Designing an antibody Fv against RecX

The target was the regulatory protein RecX from a Gammaproteobacteria bacterium: MAAKPDTKIRDCIMRILARREHGVSEVRQKLAQRGFDKDRADHIIALFQKEDLISDARFAAAYVRSRRQRGYGPRHIEQTLSSKHVQAEDVVVALESFSDWANLALQTRTRRFGEALPIDFKEKSKQMRFLQQRGFSHDHIRFAMAEND

The starting Fv, numbered sequentially along each chain, was: VH: DVQLQESGPSLVKPSQTLSLTCSVTGDTKSLIFWSWIRKFPGNRLEYMGYVAPFDVTYYNPSLKSRISITRDTSKNQYYLDLNSVTTEDTATYYCANARLEYWGQGTLVTVSA VL: DIVLTQSPATLSVTPGNSVSLSCRASQSVDEDLHWYQQKSHESPRLLIKAAADRASGIPSRFSGSGSGTDFTLSINSVETEDFGMYFCQQTEEPPSTFGGGTKLEIK

Predicted complex (target, then binder):
């Protein structure tokens, strides 16, 4: 007995979601890559959104948590979520759920280079470039490079 | 908070159907589908399958259509039926959510004549 | 099916020392590799998801790394509560499969 087309799309989305939270754009792209009809895929995605099985808000929150644990700052995270077509409102809410970005920058520097602050300019510049590439702001980097005592 | 609890017989005879229930309490709205996993003697884990919304199911091919996973969402209960069991089906059975973030306590099922 | 090979089978360590556990996949699983701890008489506990993401409530002494076929779970400064079994799992290709486990025990 052959499966109905919508059944195959539902099965595929469930496999996708079984791995992790996904944004709408990610699901749409993965279905397109598998050759499913766009209009039927969009219809099924809308049903999954209505049932709260797909949520850009939850995806954004999960993404922020994952990336900050890996030592990424808010500029990197925001850029990636925007490229995945997550609405700005959801991105802002997700980023604001965490308020200790400066200390995260310090922890990220320490994990990579050790606790000692750099003595010479070349090493200091290297560490600052690393934090900038990780997406920390100027203020976060200043905090991470400062010695209070 | 989410809690899972397996229930069912601890002893099943060969050729019978092993039937287990997973009862779930707590906030399940963010947890979209439910899995069964078993651990054999000797520490081998096997992913058995899941049941999801829209009557979507997945079953490990190793179970060769002996398996059925169903749900009763009004009771927050999920069921495993494994037909035609042999002594090789002796294992500790766990229910869990799809991403295996929440696990039940496990129930040992022995298949013995 | 994708075979996950864990090594060593048993790892003896004195509390306070650091260890690394290996999981190798028979083909690429990208980053869809997860780590679980199971202590005696307990259910498995998710430690690391997607190769490197610590699950909620997992101490920072646990970390994961790797992609493709070679993955590592690291435990810095092992504590007495850490002894037990450790399993890896892949979710890239159905059926999802688990490694054979590494037993972490006191030296």
């Amino acid at each position: 007995m052959a499966a109905k087309p919508d059944t195959k799309i539902r099965d595929c989305i469930m496999r996708i979601l079984a791995r992790r939270e996904h944004g709408v754009s990610e699901v749409r792209q993965k279905l397109a890559q598998r050759g499913f009809d766009k209009d039927r895929a969009d219809h099924i995605i809308a049903l999954f959104q209505k049932e709260d099985l797909i949520s850009d808000a939850r995806f954004a929150a999960a993404y922020v948590r994952s990336r900050r644990q890996r030592g990424y700052g808010p500029r990197h995270i925001e850029q990636t979520l925007s490229s995945k077509h997550v609405q700005a409102e959801d991105v802002v809410v997700a980023l604001e759920s965490f308020s200790d970005w400066a200390n995260l920058a310090l922890q990220t520097r320490t994990r990579r280079f050790g606790e000692a602050l750099p003595i010479d300019f070349k090493e200091k510049s290297k560490q600052m470039r690393f934090l900038q590439q990780r997406g920390f702001s100027h203020d976060h980097i200043r905090f991470a490079m400062a010695e209070n005592d | 908070d989410v809690q899972l609890q397996e229930s069912g017989p601890s002893l099943v005879k060969p050729s019978q159907t092993l039937s287990l229930t997973c009862s779930v309490t707590g906030d399940t709205k963010s947890l979209i589908f439910w899995s069964w996993i078993r651990k054999f003697p000797g520490n081998r884990l096997e992913y058995m399958g899941y049941v999801a919304p829209f009557d979507v199911t997945y079953y490990n091919p190793s179970l060769k259509s002996r398996i059925s996973i169903t749900r009763d969402t009004s009771k927050n209960q999920y069921y495993l039926d494994l037909n035609s069991v042999t002594t090789e089906d002796t294992a500790t059975y766990y229910c869990a959510n799809a991403r295996l973030e929440y696990w039940g306590q496990g129930t040992l099922v022995t298949v013995s004549a | 099916d994708i075979v996950l090979t864990q090594s060593p089978a048993t790892l003896s360590v004195t509390p306070g020392n650091s260890v690394s556990l290996s999981c190798r996949a028979s083909q690429s699983v990208d980053e869809d590799l997860h780590w679980y701890q199971q202590k005696s008489h307990e259910s498995p506990r998710l430690l690391i998801k997607a190769a490197a993401d610590r699950a909620s409530g997992i101490p920072s002494r646990f970390s994961g790394s790797g992609s493709g076929t070679d993955f590592t779970l690291s435990i810095n400064s092992v504590e007495t509560e850490d002894f037990g079994m450790y399993f890896c799992q892949q979710t890239e290709e159905p059926p999802s499969t688990f490694g054979g486990g590494t037993k972490l025990e006191i030296k």

All structures and outcomes here were predicted by computer, and none was tested experimentally.

The first candidate was heavy F33->N + heavy F54->L. Heavy F33 lay against RecX M14, L17 and A18, and heavy F54 against RecX R10, F48, E51 and L53. The modelled interaction got much weaker, with no reliable placement of the antibody. This largely hydrophobic patch probably needed at least one of the rings.

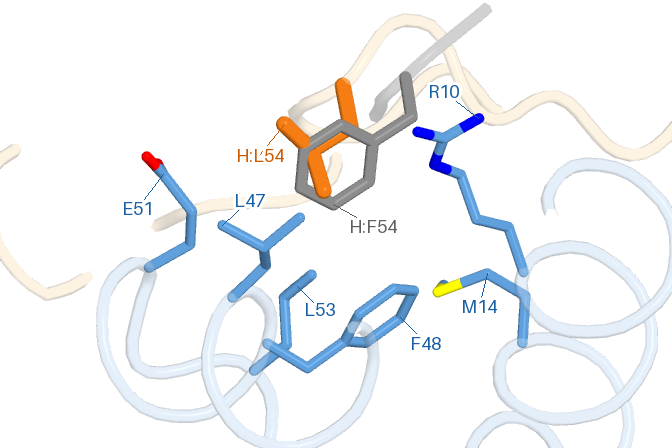
Heavy F54->L, old side chain in gray and new in orange, with RecX R10, M14, L47, F48, E51 and L53 in blue. Throughout, dashed lines are the polar contacts of just the one model drawn; the text goes by what most predictions agree on, which may be fewer bonds.

Next came heavy R99->K + light A55->L. Heavy R99 hydrogen-bonded to the backbone of RecX L17 and R20 and formed a salt bridge with its E21, while light A55 had no consistent partner. The pair came out far behind in the prediction, and the binding geometry was uncertain. Lysine keeps the charge but may not reproduce the hydrogen bonds of arginine's forked tip.

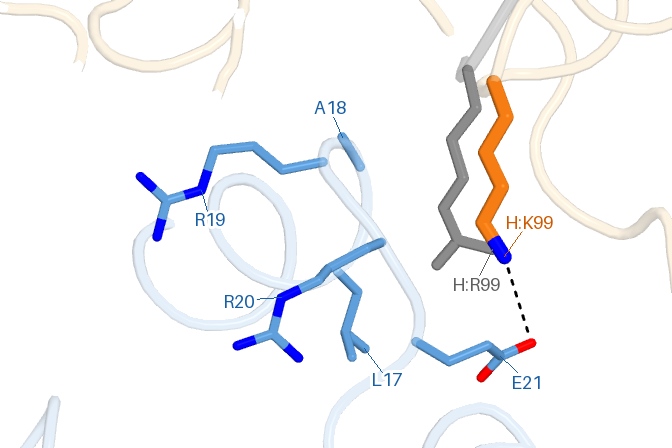
Heavy R99->K beside RecX L17 through E21.

In heavy Y50->P + light R54->L, the original tyrosine grazed RecX M14 and R15, and the arginine made a backbone hydrogen bond to RecX Q69. The modelled interaction weakened sharply. No dependable complex emerged, perhaps because proline, which restricts the backbone, distorted heavy CDR2.

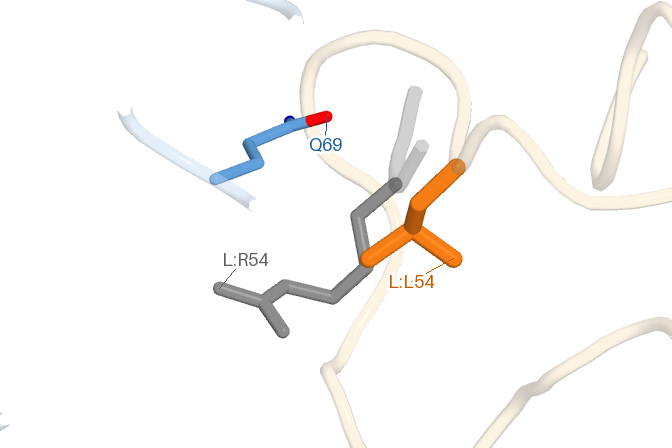
Light R54->L near RecX Q69.

Light D32->N + light T91->I changed two neighbors of RecX R19: the aspartate brushed it, and the threonine made a backbone hydrogen bond to it. This candidate came out ahead in the prediction and replaced the starting design as the baseline. Light I91 kept the bond and added packing against the arginine, while light N32 remained marginal. Isoleucine plausibly suited arginine's hydrocarbon stem, though neither mutation was tried alone.

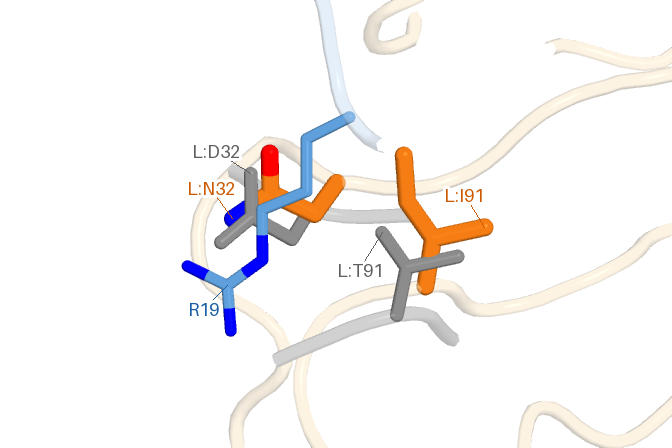
Light T91->I and light D32->N around RecX R19.

Heavy R99->S + light N32->Y altered the arginine that held RecX L17, R20 and E21 and the asparagine that skimmed RecX R19. The prediction put it far behind the baseline, without a trustworthy arrangement of the partners. Serine was probably too short to replace the arginine's bonds, and it offered no charge.

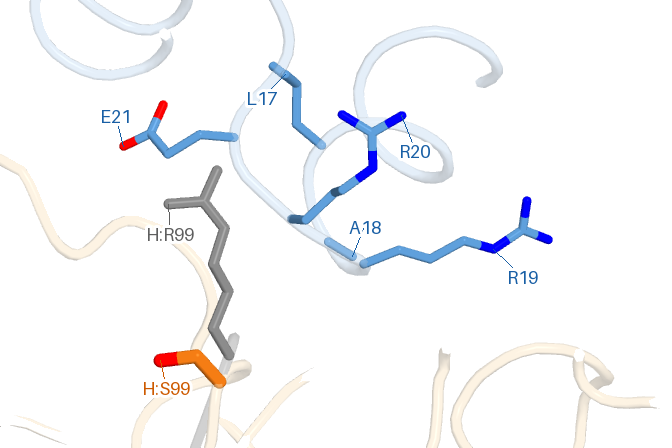
Heavy R99->S beside RecX L17 through E21.

Light A52->L + light D53->Y followed. The alanine only grazed RecX Q69 and R70, whereas the aspartate hydrogen-bonded to RecX S66 and formed a salt bridge with its R70. The modelled interaction became much weaker, and the new contacts could not be read reliably. Losing a small acid that served both partners was a plausible cause.

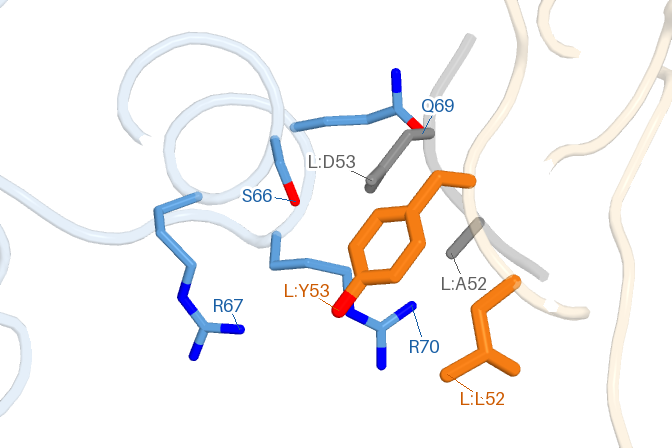
Light D53->Y and light A52->L with RecX S66, R67, Q69 and R70.

Light K49->L replaced a framework lysine whose positive charge sat close to that of RecX R65. It came out behind in the prediction. The leucine made no lasting target contact, although heavy F54 gained packing against RecX L47 and E51. Removing a repulsion might have been expected to help, and the contacts did not explain the loss.

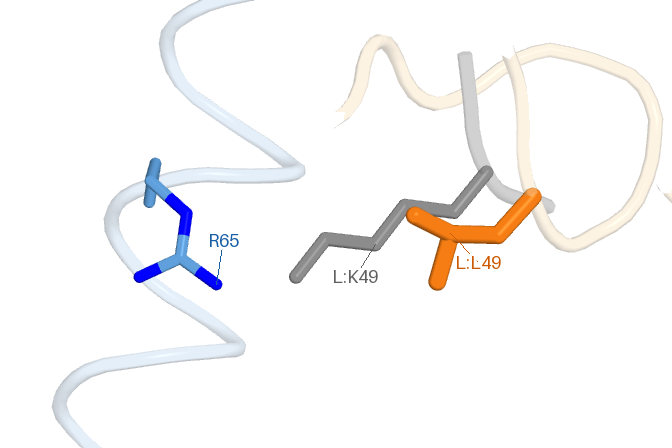
Light K49->L near RecX R65.

Light A52->M changed the alanine at the fringe of RecX Q69 and R70. The modelled interaction got stronger, and the mutation joined the baseline. The methionine rested against RecX R70, and heavy F54 picked up contact with RecX E51. A long, flexible side chain could apparently cover part of the arginine while light D53 still paired with its charge.

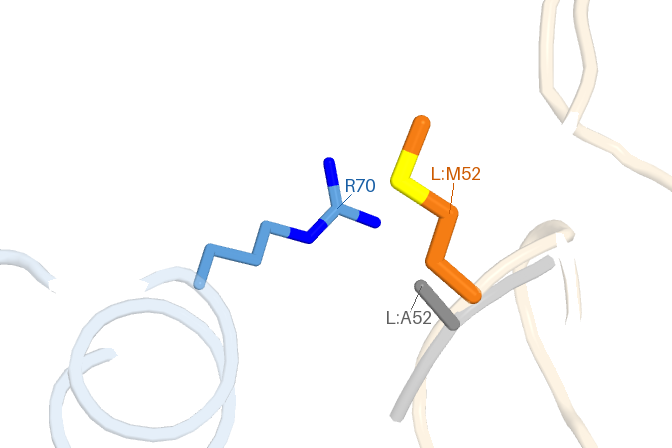
Light A52->M beside RecX R70.

Then came heavy A98->L + light S56->E. The alanine scarcely reached RecX A18, and the serine had no regular partner. The pair came out ahead in the prediction, and both mutations were kept. Heavy L98 packed against RecX A18 and light E56 formed a salt bridge with RecX R65, although heavy F33 lost contact with RecX A18 and heavy P53 with RecX M14. Better hydrophobic filling, the charge pair or both could have helped.

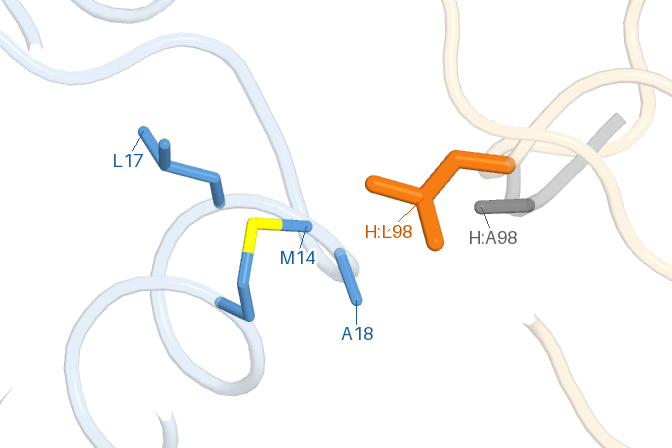
Heavy A98->L with RecX M14, L17 and A18.

Heavy F54->Q + light I91->E replaced the ring nestled among RecX R10, L47, F48, E51 and L53 and the isoleucine lying along RecX R19. This fell far behind in the prediction, with no convincing docked structure. Glutamate could in principle pair with the arginine, but making both sites polar probably cost too much nonpolar packing.

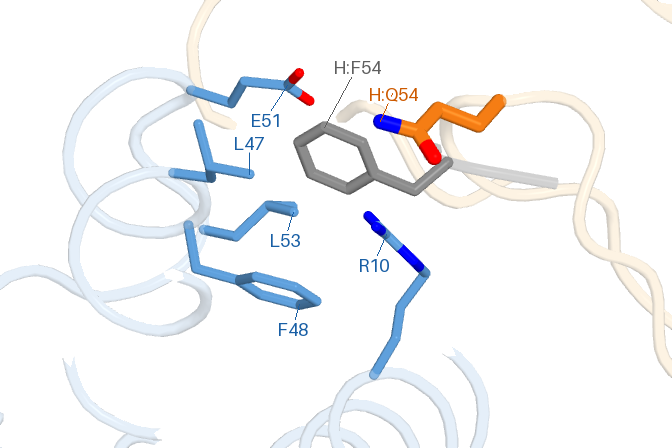
Heavy F54->Q among RecX R10, L47, F48, E51 and L53.

Heavy L98->Q + light D53->Y changed the leucine on RecX A18 and the aspartate bonded to RecX S66 and R70. A much weaker modelled interaction resulted. The glutamine hardly reached RecX A18, the tyrosine lay against the aspartate's partners without its polar bonds, and light E31 lost its salt bridge to RecX R70. Bulk seemed a poor substitute for charge pairing, though either mutation could have contributed.

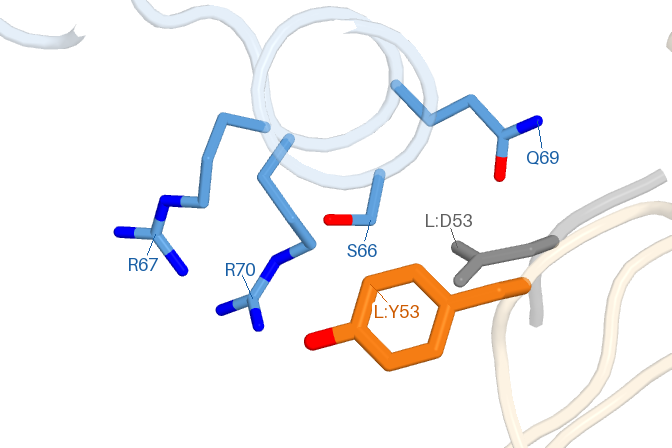
Light D53->Y with RecX S66, R67, Q69 and R70.

Heavy L98->A + light M52->A restored the starting alanines in place of side chains that covered RecX A18 and R70. The candidate landed far behind in the prediction. Both alanines made only glancing contact, and heavy Y50 and V56 lost packing against RecX M14 and R10, respectively. Light E56 was still present, so it apparently could not make up for the missing bulk.

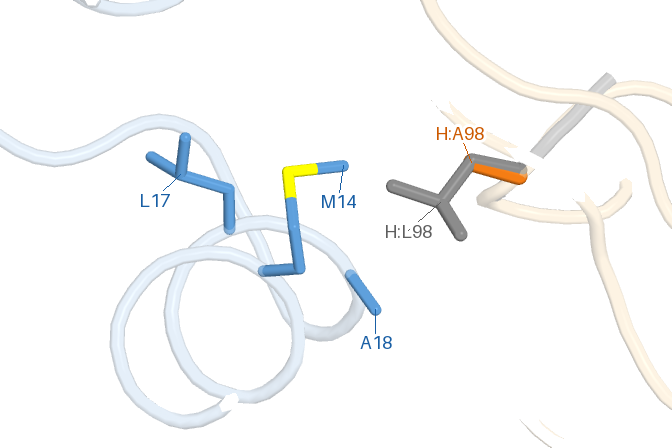
Heavy L98->A with RecX M14, L17 and A18.

In heavy S30->N + light D53->Q, the serine had no stable contact, while the aspartate held RecX S66 and R70. The modelled interaction got far weaker. Heavy N30 gained a hydrogen bond to RecX R58, but light Q53 kept only packing against RecX S66, and light A50 lost its backbone bond to RecX R70. Every candidate lacking this aspartate had fared badly, suggesting that its charge and short reach mattered, although it was never changed alone.

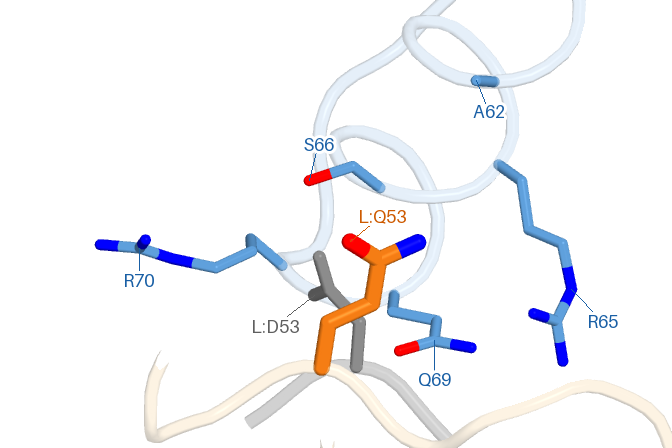
Light D53->Q with RecX A62, R65, S66, Q69 and R70.

Heavy F33->L + light E92->W replaced a ring touching RecX M14 and L53 and a glutamate joined to RecX R19 by a salt bridge and a backbone hydrogen bond. The prediction was about level, so the baseline stayed. Leucine kept the ring's contacts, and tryptophan kept the backbone bond while trading charge pairing for packing. Both positions seemed tolerant, unless opposing effects cancelled.

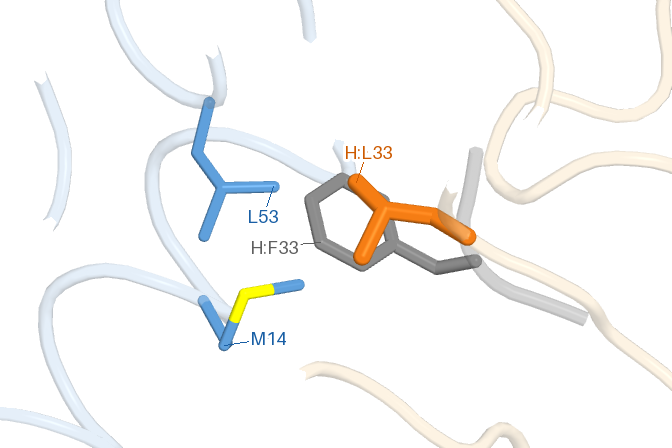
Heavy F33->L beside RecX M14 and L53.

Light A55->V changed an alanine that by now made a backbone hydrogen bond to RecX R65. The modelled interaction was essentially unchanged, and the mutation was not kept. Valine had no persistent target contact, while heavy L98 gained packing against RecX M14. The lost bond was perhaps minor, or offset by that gain.

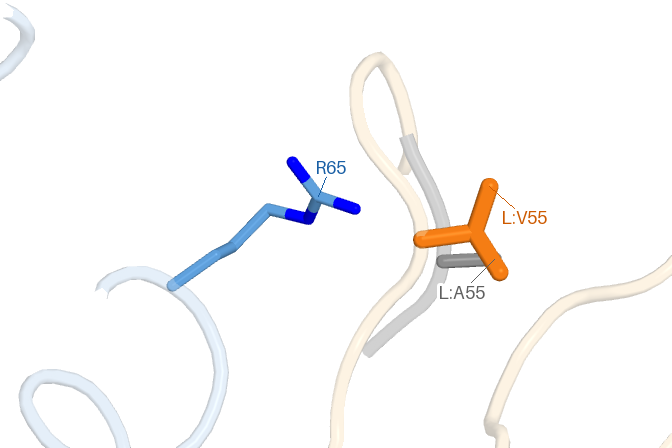
Light A55->V near RecX R65.

Heavy L98->V + light E56->S altered the leucine against RecX A18 and the glutamate paired with RecX R65. It came out roughly even in the prediction, leaving the baseline in place. Valine still packed against RecX A18, while serine only brushed the arginine. This hinted that hydrophobic bulk at heavy 98 mattered more than the salt bridge.

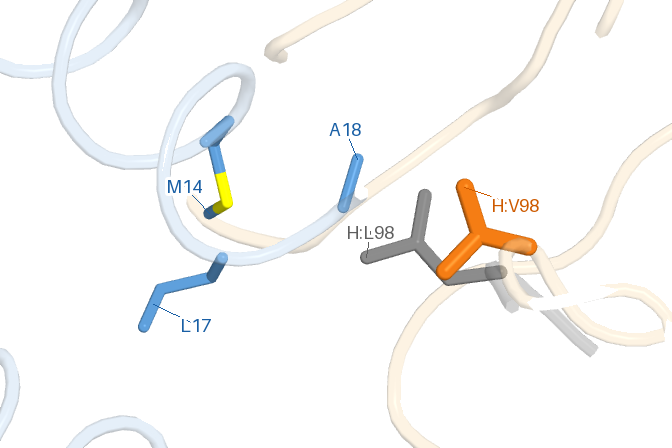
Heavy L98->V with RecX M14, L17 and A18.

The best design carried heavy A98->L + light D32->N + light A52->M + light S56->E + light T91->I. It came out far ahead of the start in the prediction, with a confidently modelled interface.

Its sequence was: VH: DVQLQESGPSLVKPSQTLSLTCSVTGDTKSLIFWSWIRKFPGNRLEYMGYVAPFDVTYYNPSLKSRISITRDTSKNQYYLDLNSVTTEDTATYYCANLRLEYWGQGTLVTVSA VL: DIVLTQSPATLSVTPGNSVSLSCRASQSVDENLHWYQQKSHESPRLLIKAAMDRAEGIPSRFSGSGSGTDFTLSINSVETEDFGMYFCQQIEEPPSTFGGGTKLEIK

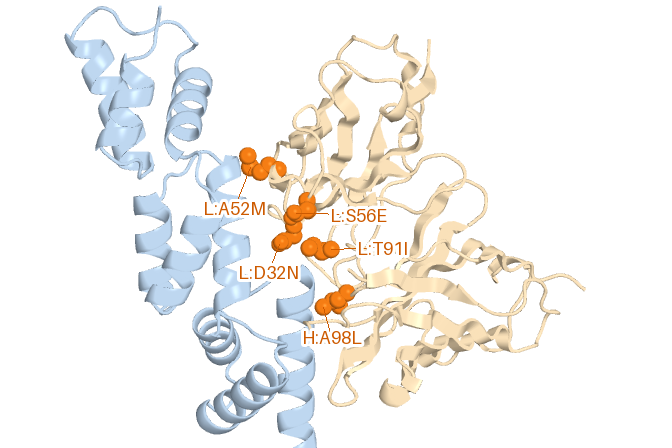
The final complex, with RecX in pale blue, the antibody in pale orange and side chains that differ from the start as orange spheres.

Overall, the predictions favored nonpolar packing around a few precise polar bonds. On the heavy chain, that meant phenylalanine at 54 against RecX F48 and L53, phenylalanine or leucine at 33 against RecX M14, leucine or valine at 98 over RecX A18, and arginine at 99 to engage the target's backbone and E21. On the light chain, they favored aspartate at 53 and methionine at 52 around RecX R70, plus isoleucine at 91, introduced with asparagine at 32, beside RecX R19. Light 55, 56 and 92 appeared more forgiving.

The predictions disfavored leucine at light 49 and candidates that replaced heavy F54, heavy R99 or light D53, put proline at heavy 50, or made heavy 98 tiny or polar. Apart from light 49, those cautions rested on paired mutations, so each position's share remained an inference.